Student: A glutamate sits on a helix amid small hydrophobic residues in this site on the target, a FeoC-like transcriptional regulator from Pseudomonadota. The binder is an antibody Fv.

Target: MILSRLSDTLRQQRRASLDDLATALQAAPEALEAMLATLERKGRVRRLPAGSSCGKSCCACDPKRLQIYEWIEPSGSIS

Starting design: VH: QVQLQQSGPELVKPGASVKISCKASGYTFTSYDMSWVKQRPGEGPEWIGRINLRYDEISSTGKFKDKATLTADKSSNTAYIHLSSLTSEDSAVYFCARAEVFIGLAYWGQGTTLTVSS VL: DIQMTQSPASLSASVGEAVTITCRLSENVFDFLAWYQQKQGKSPQLLVYRASSLAEGVPSRFSGSGSGTQFSLKINSLQPEDFGTYYCQHFIIYPFTFGGGTKLEIK

Structure prediction before any mutation:
């Protein structure tokens, strides 16, 4: 349930910070980070480099909450 | 040493409001969420909600949405729960606890007994 | 909200015995589950976090296991100080609900 909601959210948004995902899913950021690691190992998401943006600005933010994740479209699905 | 010191017992009449405090010491206050838990006599704990003290974000159980307001004063390292429109169902011990998702609620206040009596 | 069912609701046992308490959840919480002990009139105390890790100072006779939707707390060789009430709690989505509790009494 939560893992599929996470996947659907990222697929729809294409890119989202951990913080944005936690707010959207009403889920603990640390729990989502573990799930995102699972999706990353399966090739479904990737972490974007530092300095990538989803429009949020916060000097005091926990760096992990600012980490941007990007949905990976299945290869061969796009023609 | 982490300590969470709560305000003393409260005896109030139905319809009143009360504000319970939880003063933190021994750690960086804004680095951890503060959770609040209700426990009626003879019952298990019930999670009310948490406040993220870095971002001032609140998440709470829906049944407490119109009952409880979570706030904090960062200059005094104190978290608060404000309970409104009190009824006898609000009589309980209220705990604050420092929340860490990877660990849970490792540090608890001593509890504040609220009695709502006509 | 995630429903949490503890069993048994109460349990009597003698010092030196082993007991197992279970927590079943309505949704997969992976290993984001904690166990607490509460003595009458006191605050709960964390025993186990992340399903199986012992909190600081907790004796090795306590052990947690499980993942997903079913978890267990085992207490080997019960001591007099182990009697009280035990609760599980998850930490995956808000609200972070508690189980209904298991009261462990001396036989």
């Amino acid at each position: 349930m939560i893992l599929s909601r996470l996947s659907d959210t990222l697929r729809q948004q294409r890119r989202a910070s951990l913080d944005d995902l936690a707010t959207a899913l009403q889920a603990a950021p640390e729990a989502l980070e573990a799930m995102l690691a699972t999706l990353e190992r399966k090739g479904r998401v990737r972490r974007l480099p530092a300095g990538s943006s989803c429009g949020k600005s916060c000097c005091a933010c926990d760096p992990k909450r600012l980490q941007i994740y990007e949905w990976i479209e299945p290869s061969g699905s796009i023609s | 040493q982490v300590q969470l010191q709560q305000s003393g017992p409260e005896l109030v009449k139905p319809g009143a409001s009360v504000k319970i405090s939880c003063k933190a010491s021994g750690y960086t206050f804004t680095s951890y969420d503060m959770s609040w838990v209700k426990q009626r006599p003879g019952e298990g704990p019930e999670w009310i909600g948490r406040i993220n003290l870095r971002y001032d974000e609140i998440s709470s159980t829906g049944k407490f949405k119109d009952k409880a307001t979570l706030t904090a004063d960062k200059s005094s390292n104190t978290a608060y729960i404000h309970l409104s429109s009190l009824t006898s169902e609000d009589s309980a011990v209220y705990f604050c606890a420092r929340a860490e998702v990877f660990i849970g609620l490792a540090y608890w206040g001593q509890g504040t007994t609220l009695t709502v009596s006509s | 909200d995630i429903q949490m069912t503890q069993s048994p609701a109460s349990l009597s046992a003698s010092v030196g015995e082993a007991v197992t308490i279970t927590c079943r959840l309505s949704e997969n919480v992976f290993d984001f589950l904690a166990w607490y002990q509460q003595k009458q009139g006191k605050s709960p105390q964390l025993l186990v976090y992340r399903a199986s890790s012992l909190a600081e100072g907790v004796p090795s006779r306590f052990s947690g296991s499980g993942s997903g939707t079913q978890f267990s707390l085992k207490i080997n060789s019960l001591q007099p100080e182990d009697f009280g009430t035990y609760y599980c709690q998850h930490f995956i989505i808000y609200p972070f609900t508690f189980g209904g509790g298991t009261k462990l009494e001396i036989k």

How do they meet?

Tutor: That glutamate, Glu30, touches HC Val101, HC Phe102 and LC Phe32, while LC CDR-L3 hydrogen-bonds to the backbone of Gln26 and Ala28. HC and LC mark the binder's heavy and light chains, each numbered sequentially; unmarked residues are the target's. All structures and binding changes here come from computer modelling, not measurement.

Student: What does HC N52D/E57R do in CDR-H2?

Tutor: Predicted affinity rises sharply. HC Glu57 sits near the like-charged Asp19, whereas arginine forms a salt bridge with it and a hydrogen bond to Thr23, despite lying near Arg65. HC Asn52 only grazes Arg65, but aspartate pairs with it. Better charge matching probably explains the gain, though neither mutation is isolated. This variant becomes the current lead.

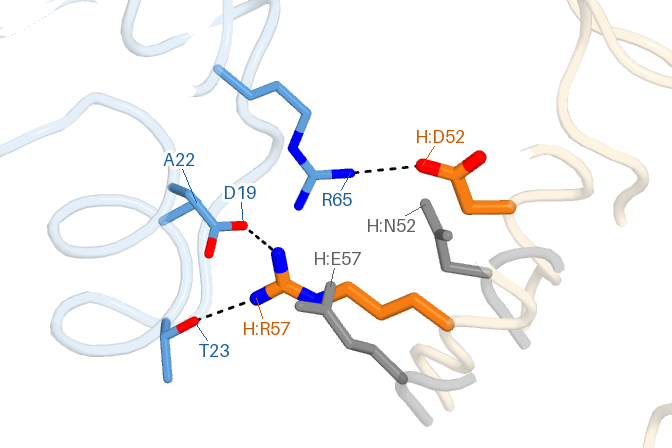
HC N52D/E57R near Asp19, Thr23 and Arg65, with old side chains gray, new ones orange and target residues blue. These views use one predicted model apiece and draw its polar contacts as dashes; the text counts only contacts that most of the models share.

Student: And HC R57W?

Tutor: Predicted affinity holds about level, so arginine stays. Tryptophan gives up the salt bridge and hydrogen bond but lies against Asp19 and Arg65. Its broad ring, and relief from repulsion with Arg65, may compensate.

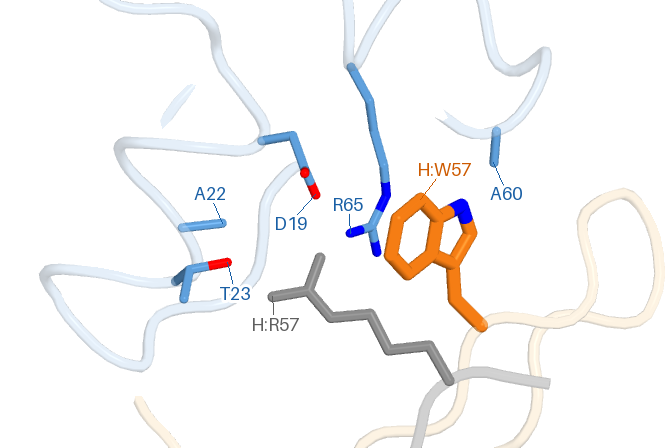
HC R57W with Asp19, Thr23 and Arg65.

Student: What about HC I103L in CDR-H3?

Tutor: The predicted effect is neutral. Isoleucine has no stable target contact, and leucine reaches Glu30, but a hydrocarbon offers a carboxylate little. The current lead stands.

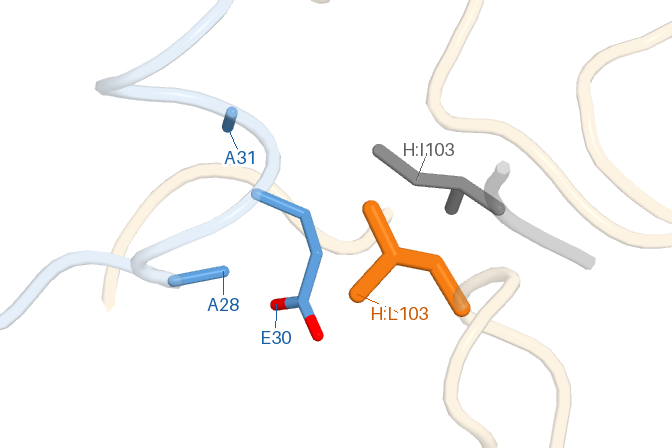
HC I103L with Ala28, Glu30 and Ala31.

Student: How does HC F102G with LC I92V fare?

Tutor: Predicted affinity rises, and both mutations join the current lead. HC Phe102 only brushes Glu30 by now, and glycine makes no lasting contact. LC Val92 keeps Ile2 and the backbone bond to Ala28, trading Met35 for Ala31. Less bulk may ease the fit, but the contacts don't show which mutation helps.

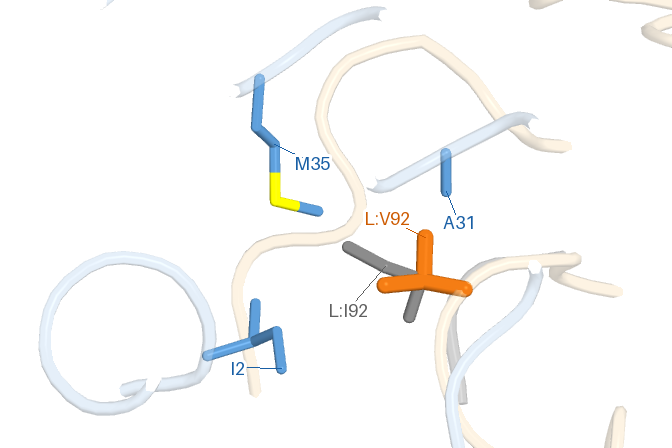
LC I92V with Ile2, Ala31 and Met35.

Student: What happens with LC F30Y/Y94F?

Tutor: The predicted effect is negative. One ring gains a hydroxyl and the other loses one, yet LC Tyr30 still touches Met35, and LC Phe94 still meets Gln26 and Ala27. Elsewhere, HC Arg50 loses its salt bridge with Glu30, which may account for the drop.

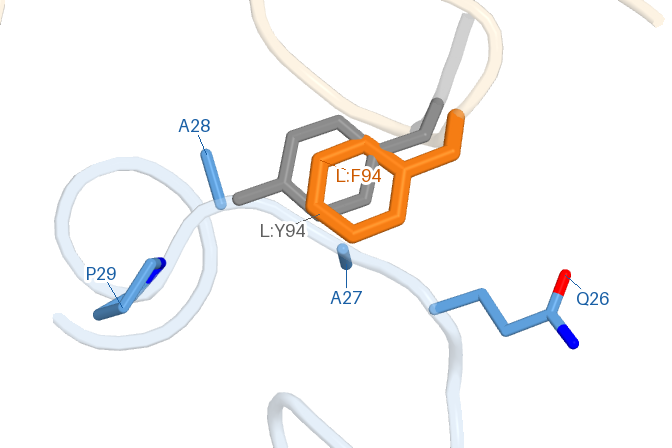
LC Y94F with Gln26, Ala27, Ala28 and Pro29.

Student: And HC R50N with LC V92K?

Tutor: Predicted affinity falls steeply, and the complex cannot be placed reliably, so the new contacts are unknown. Asparagine removes the charge that pairs with Glu30, while lysine brings a charge to a position nestled against Ile2 and Ala31. Either could be damaging.

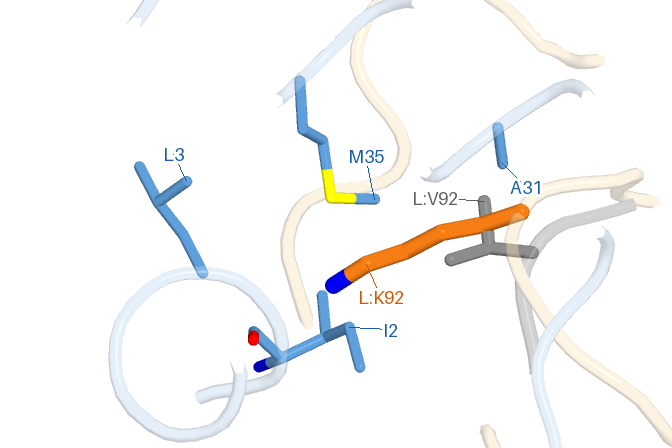
LC V92K laid onto the earlier pose, with Ile2, Leu3, Ala31 and Met35.

Student: What about HC V101K with LC V92Q?

Tutor: Predicted affinity falls. HC Val101 rests against Glu30, but lysine, despite its complementary charge, finds no steady partner. LC Gln92 keeps Ile2 and the backbone bond, exchanging Ala31 for Met35. The cost may be lost packing, or a polar amide among hydrophobic neighbours.

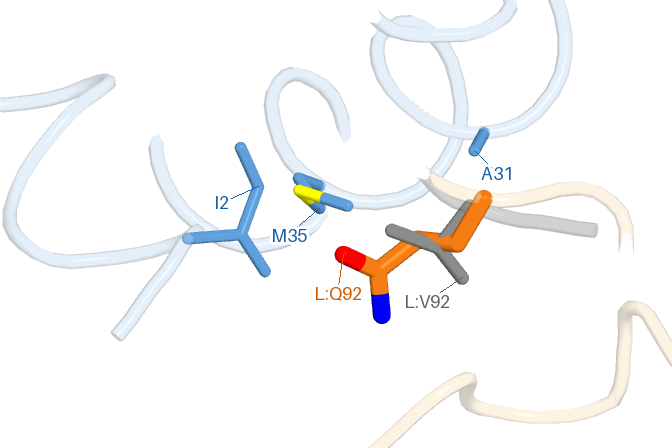
LC V92Q with Ile2, Ala31 and Met35.

Student: How about HC L53P/R57E?

Tutor: This variant has a negative predicted effect. Neither leucine nor proline at HC 53 holds a target contact. HC Glu57 pairs with Lys56 and Arg65 but faces Asp19 again, and the bridge from HC Arg50 to Glu30 disappears. The new pairs apparently fail to compensate, though proline could also disturb the loop.

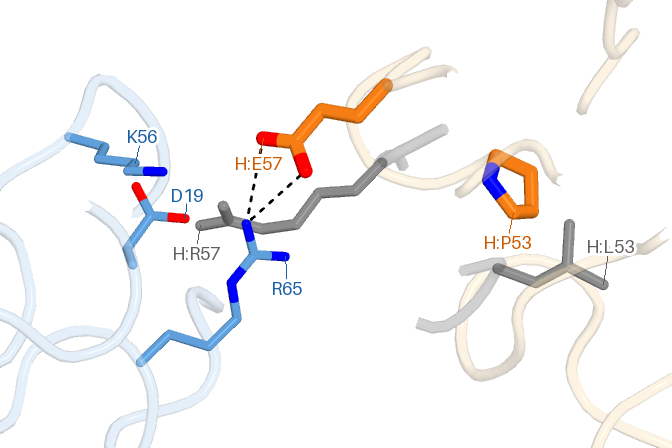
HC L53P/R57E with Asp19, Lys56 and Arg65.

Student: And HC R57L with LC F96Y?

Tutor: There is a large fall in predicted affinity. Leucine loses the Asp19 bridge and hardly reaches Arg65, while LC Tyr96 touches Ala28 as phenylalanine does. Tryptophan is tolerated at HC 57, so lost charge alone is an unlikely explanation. Leucine may cover too little surface, or the added hydroxyl may fit poorly.

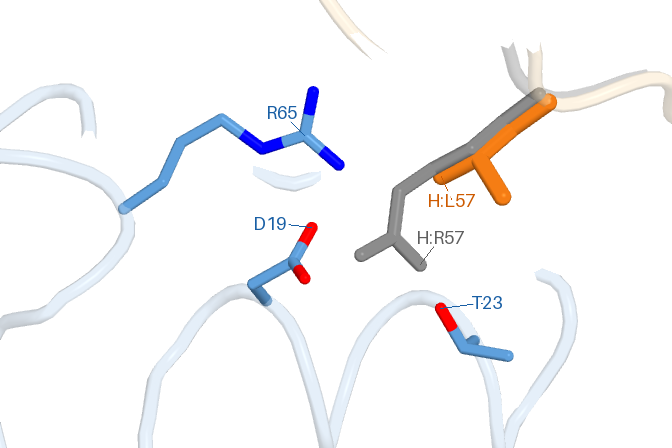
HC R57L with Asp19, Thr23 and Arg65, the old binder laid onto the new pose.

Student: What does LC F30Y/Y94A give?

Tutor: Predicted affinity falls. LC Tyr30 adds Ala34 to its Met35 contact. LC Ala94 keeps the backbone bond to Gln26, which needs no ring, but loses Ala27. LC Phe96 also leaves Ala28, and HC Arg50 leaves Glu30. New CDR-L1 contacts with the target's Ile2 seem insufficient to offset this.

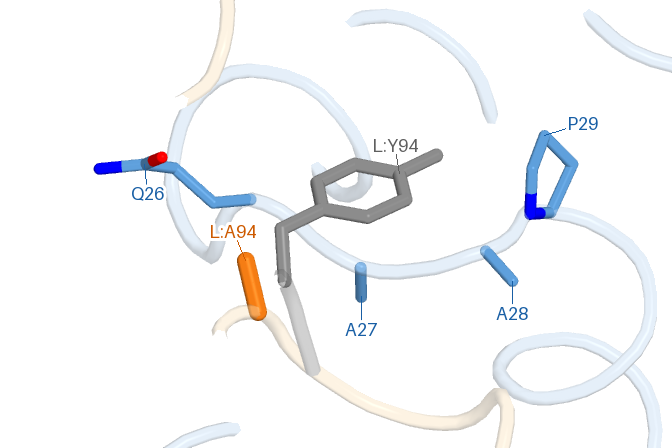
LC Y94A with Gln26, Ala27, Ala28 and Pro29.

Student: What about HC A99Y in CDR-H3?

Tutor: The predicted effect is positive, and this becomes the current lead. Alanine has no steady target contact, while tyrosine lies against Glu30 and hydrogen-bonds to it, plausibly because it combines reach with a hydroxyl donor. The gain comes even though LC Phe32 leaves Glu30 and HC Asp52 loses its Arg65 bridge, ending up near the like-charged Asp62.

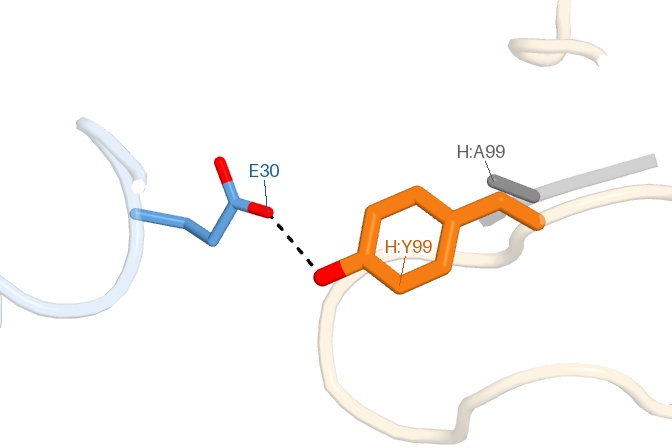
HC A99Y with Glu30.

Student: And LC F91L?

Tutor: Predicted affinity is essentially unchanged, and the mutation is not kept. Both side chains only skim Ala28 and Ala31, so the ring probably contributes little to the interface.

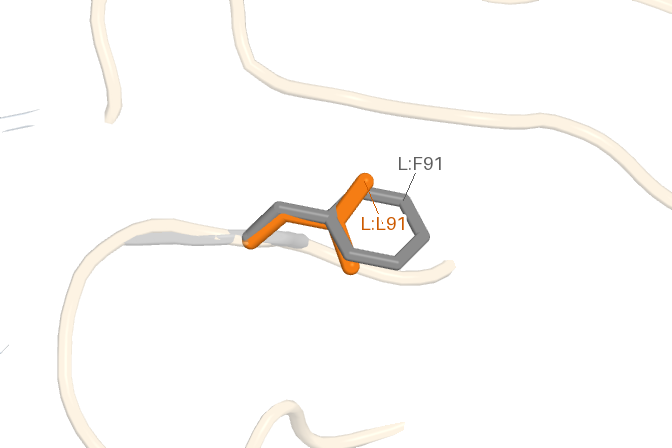
LC F91L, with no target residue close enough to be drawn.

Student: How does LC N28T/Y94A do?

Tutor: Predicted affinity falls. Asparagine and threonine at LC 28 both just graze Ile2. LC Ala94 retains Gln26 but loses the tyrosine's contacts with Ala27 and Ala28. The pose shifts, restoring the bridge from HC Asp52 to Arg65 but breaking that from HC Arg50 to Glu30. The ring may help seat the binder, though it is never changed alone.

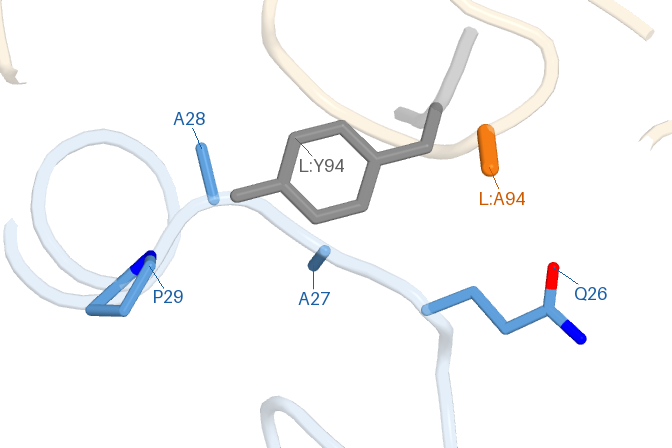
LC Y94A with Gln26, Ala27, Ala28 and Pro29.

Student: What about HC R57K?

Tutor: The predicted effect is negligible, so arginine remains. Lysine reproduces both the Asp19 salt bridge and the packing against Arg65, suggesting that either long, positive side chain serves.

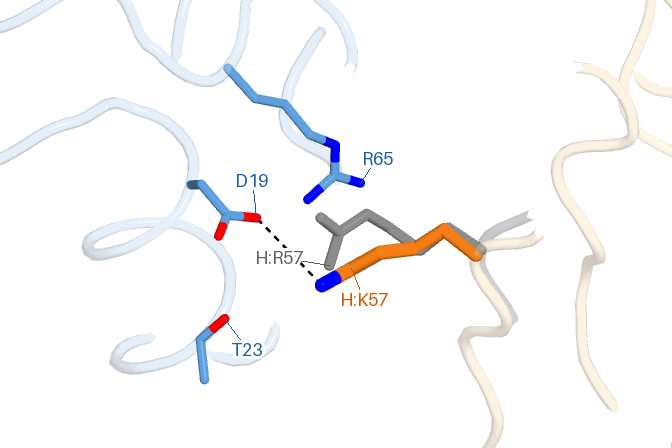
HC R57K with Asp19, Thr23 and Arg65.

Student: And HC V101P with LC I93L?

Tutor: Predicted affinity stays about the same, as does the current lead. Proline takes over valine's contact with Glu30, and leucine matches isoleucine against Ile2 and Ala27. Similarly sized nonpolar residues seem interchangeable here.

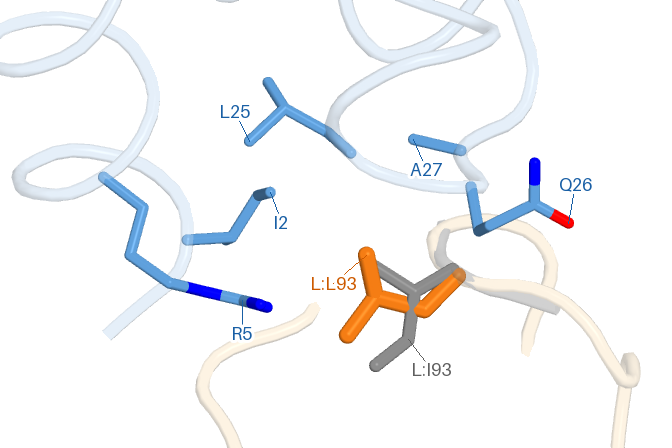
LC I93L with Ile2, Leu25, Gln26 and Ala27.

Student: What happens with HC Y99I and LC I93G?

Tutor: The predicted effect is strongly negative. HC Ile99 loses the tyrosine's hydrogen bond and packing with Glu30, and LC Gly93 only skirts Ile2 and Ala27, which isoleucine presses against. The binder shifts, and HC Arg50 parts from Glu30 too. Weakening two areas together probably explains the size of the loss.

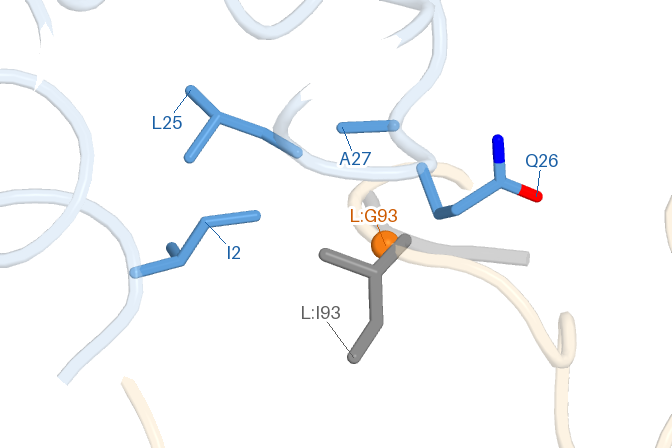
LC I93G with Ile2, Leu25, Gln26 and Ala27.

Student: And HC Y55S with LC F30M?

Tutor: Predicted affinity shows no clear change, so neither is adopted. Serine gives up the tyrosine's contacts with Ala60, Cys61 and Asp62, while flexible methionine keeps Met35 and adds Ala31 and Ala34. HC Asp52 also escapes Asp62. Gains and losses may cancel, or each may be small.

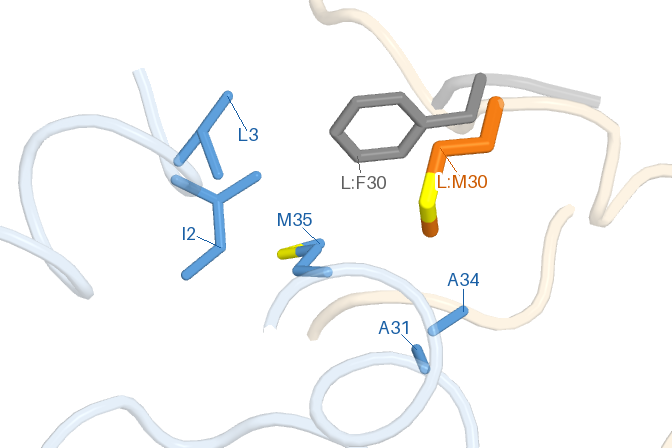
LC F30M with Ile2, Ala31, Ala34 and Met35.

Student: Which design is best overall?

Tutor: The one carrying HC N52D/E57R/A99Y/F102G and LC I92V. Its predicted affinity is far above the starting design's, and its interface is modelled with confidence.

Final design: VH: QVQLQQSGPELVKPGASVKISCKASGYTFTSYDMSWVKQRPGEGPEWIGRIDLRYDRISSTGKFKDKATLTADKSSNTAYIHLSSLTSEDSAVYFCARYEVGIGLAYWGQGTTLTVSS VL: DIQMTQSPASLSASVGEAVTITCRLSENVFDFLAWYQQKQGKSPQLLVYRASSLAEGVPSRFSGSGSGTQFSLKINSLQPEDFGTYYCQHFVIYPFTFGGGTKLEIK

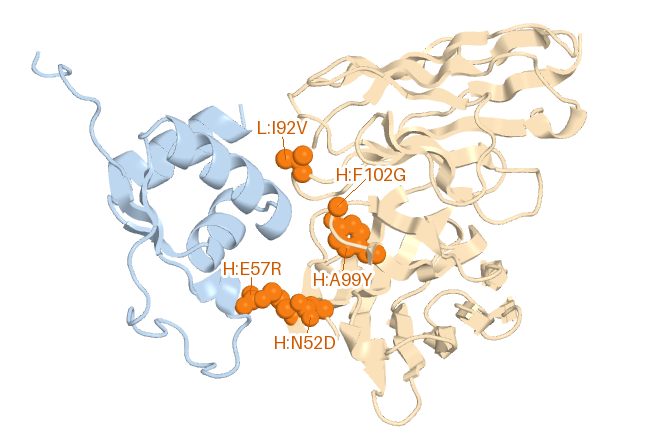
The final complex, with the target pale blue, the binder pale orange and side chains that differ from the start as orange spheres.

Student: So what does this target want from a binder?

Tutor: The predictions favor surrounding Glu30 with arginine at HC 50 for a salt bridge, tyrosine at HC 99 for a hydrogen bond, and compact valine or proline at HC 101. Near Asp19, they favor arginine or lysine at HC 57, with tryptophan doing about as well.

On the light chain, they favor hydrophobic side chains against Ile2, Ala27, Ala28, Ala31, Ala34 and Met35: valine at LC 92, isoleucine or leucine at LC 93, phenylalanine at LC 32 and LC 96, and phenylalanine or perhaps methionine at LC 30. Tyrosine suits LC 94, and the backbone bonds from CDR-L3 to Gln26 and Ala28 persist in every lead.

They disfavor glutamate or leucine at HC 57, polar or charged residues at LC 92, stripping back LC 93 or LC 94, and changes that separate HC Arg50 from Glu30. Those warnings come from paired mutations, so they are less certain than the predicted gain from tyrosine at HC 99.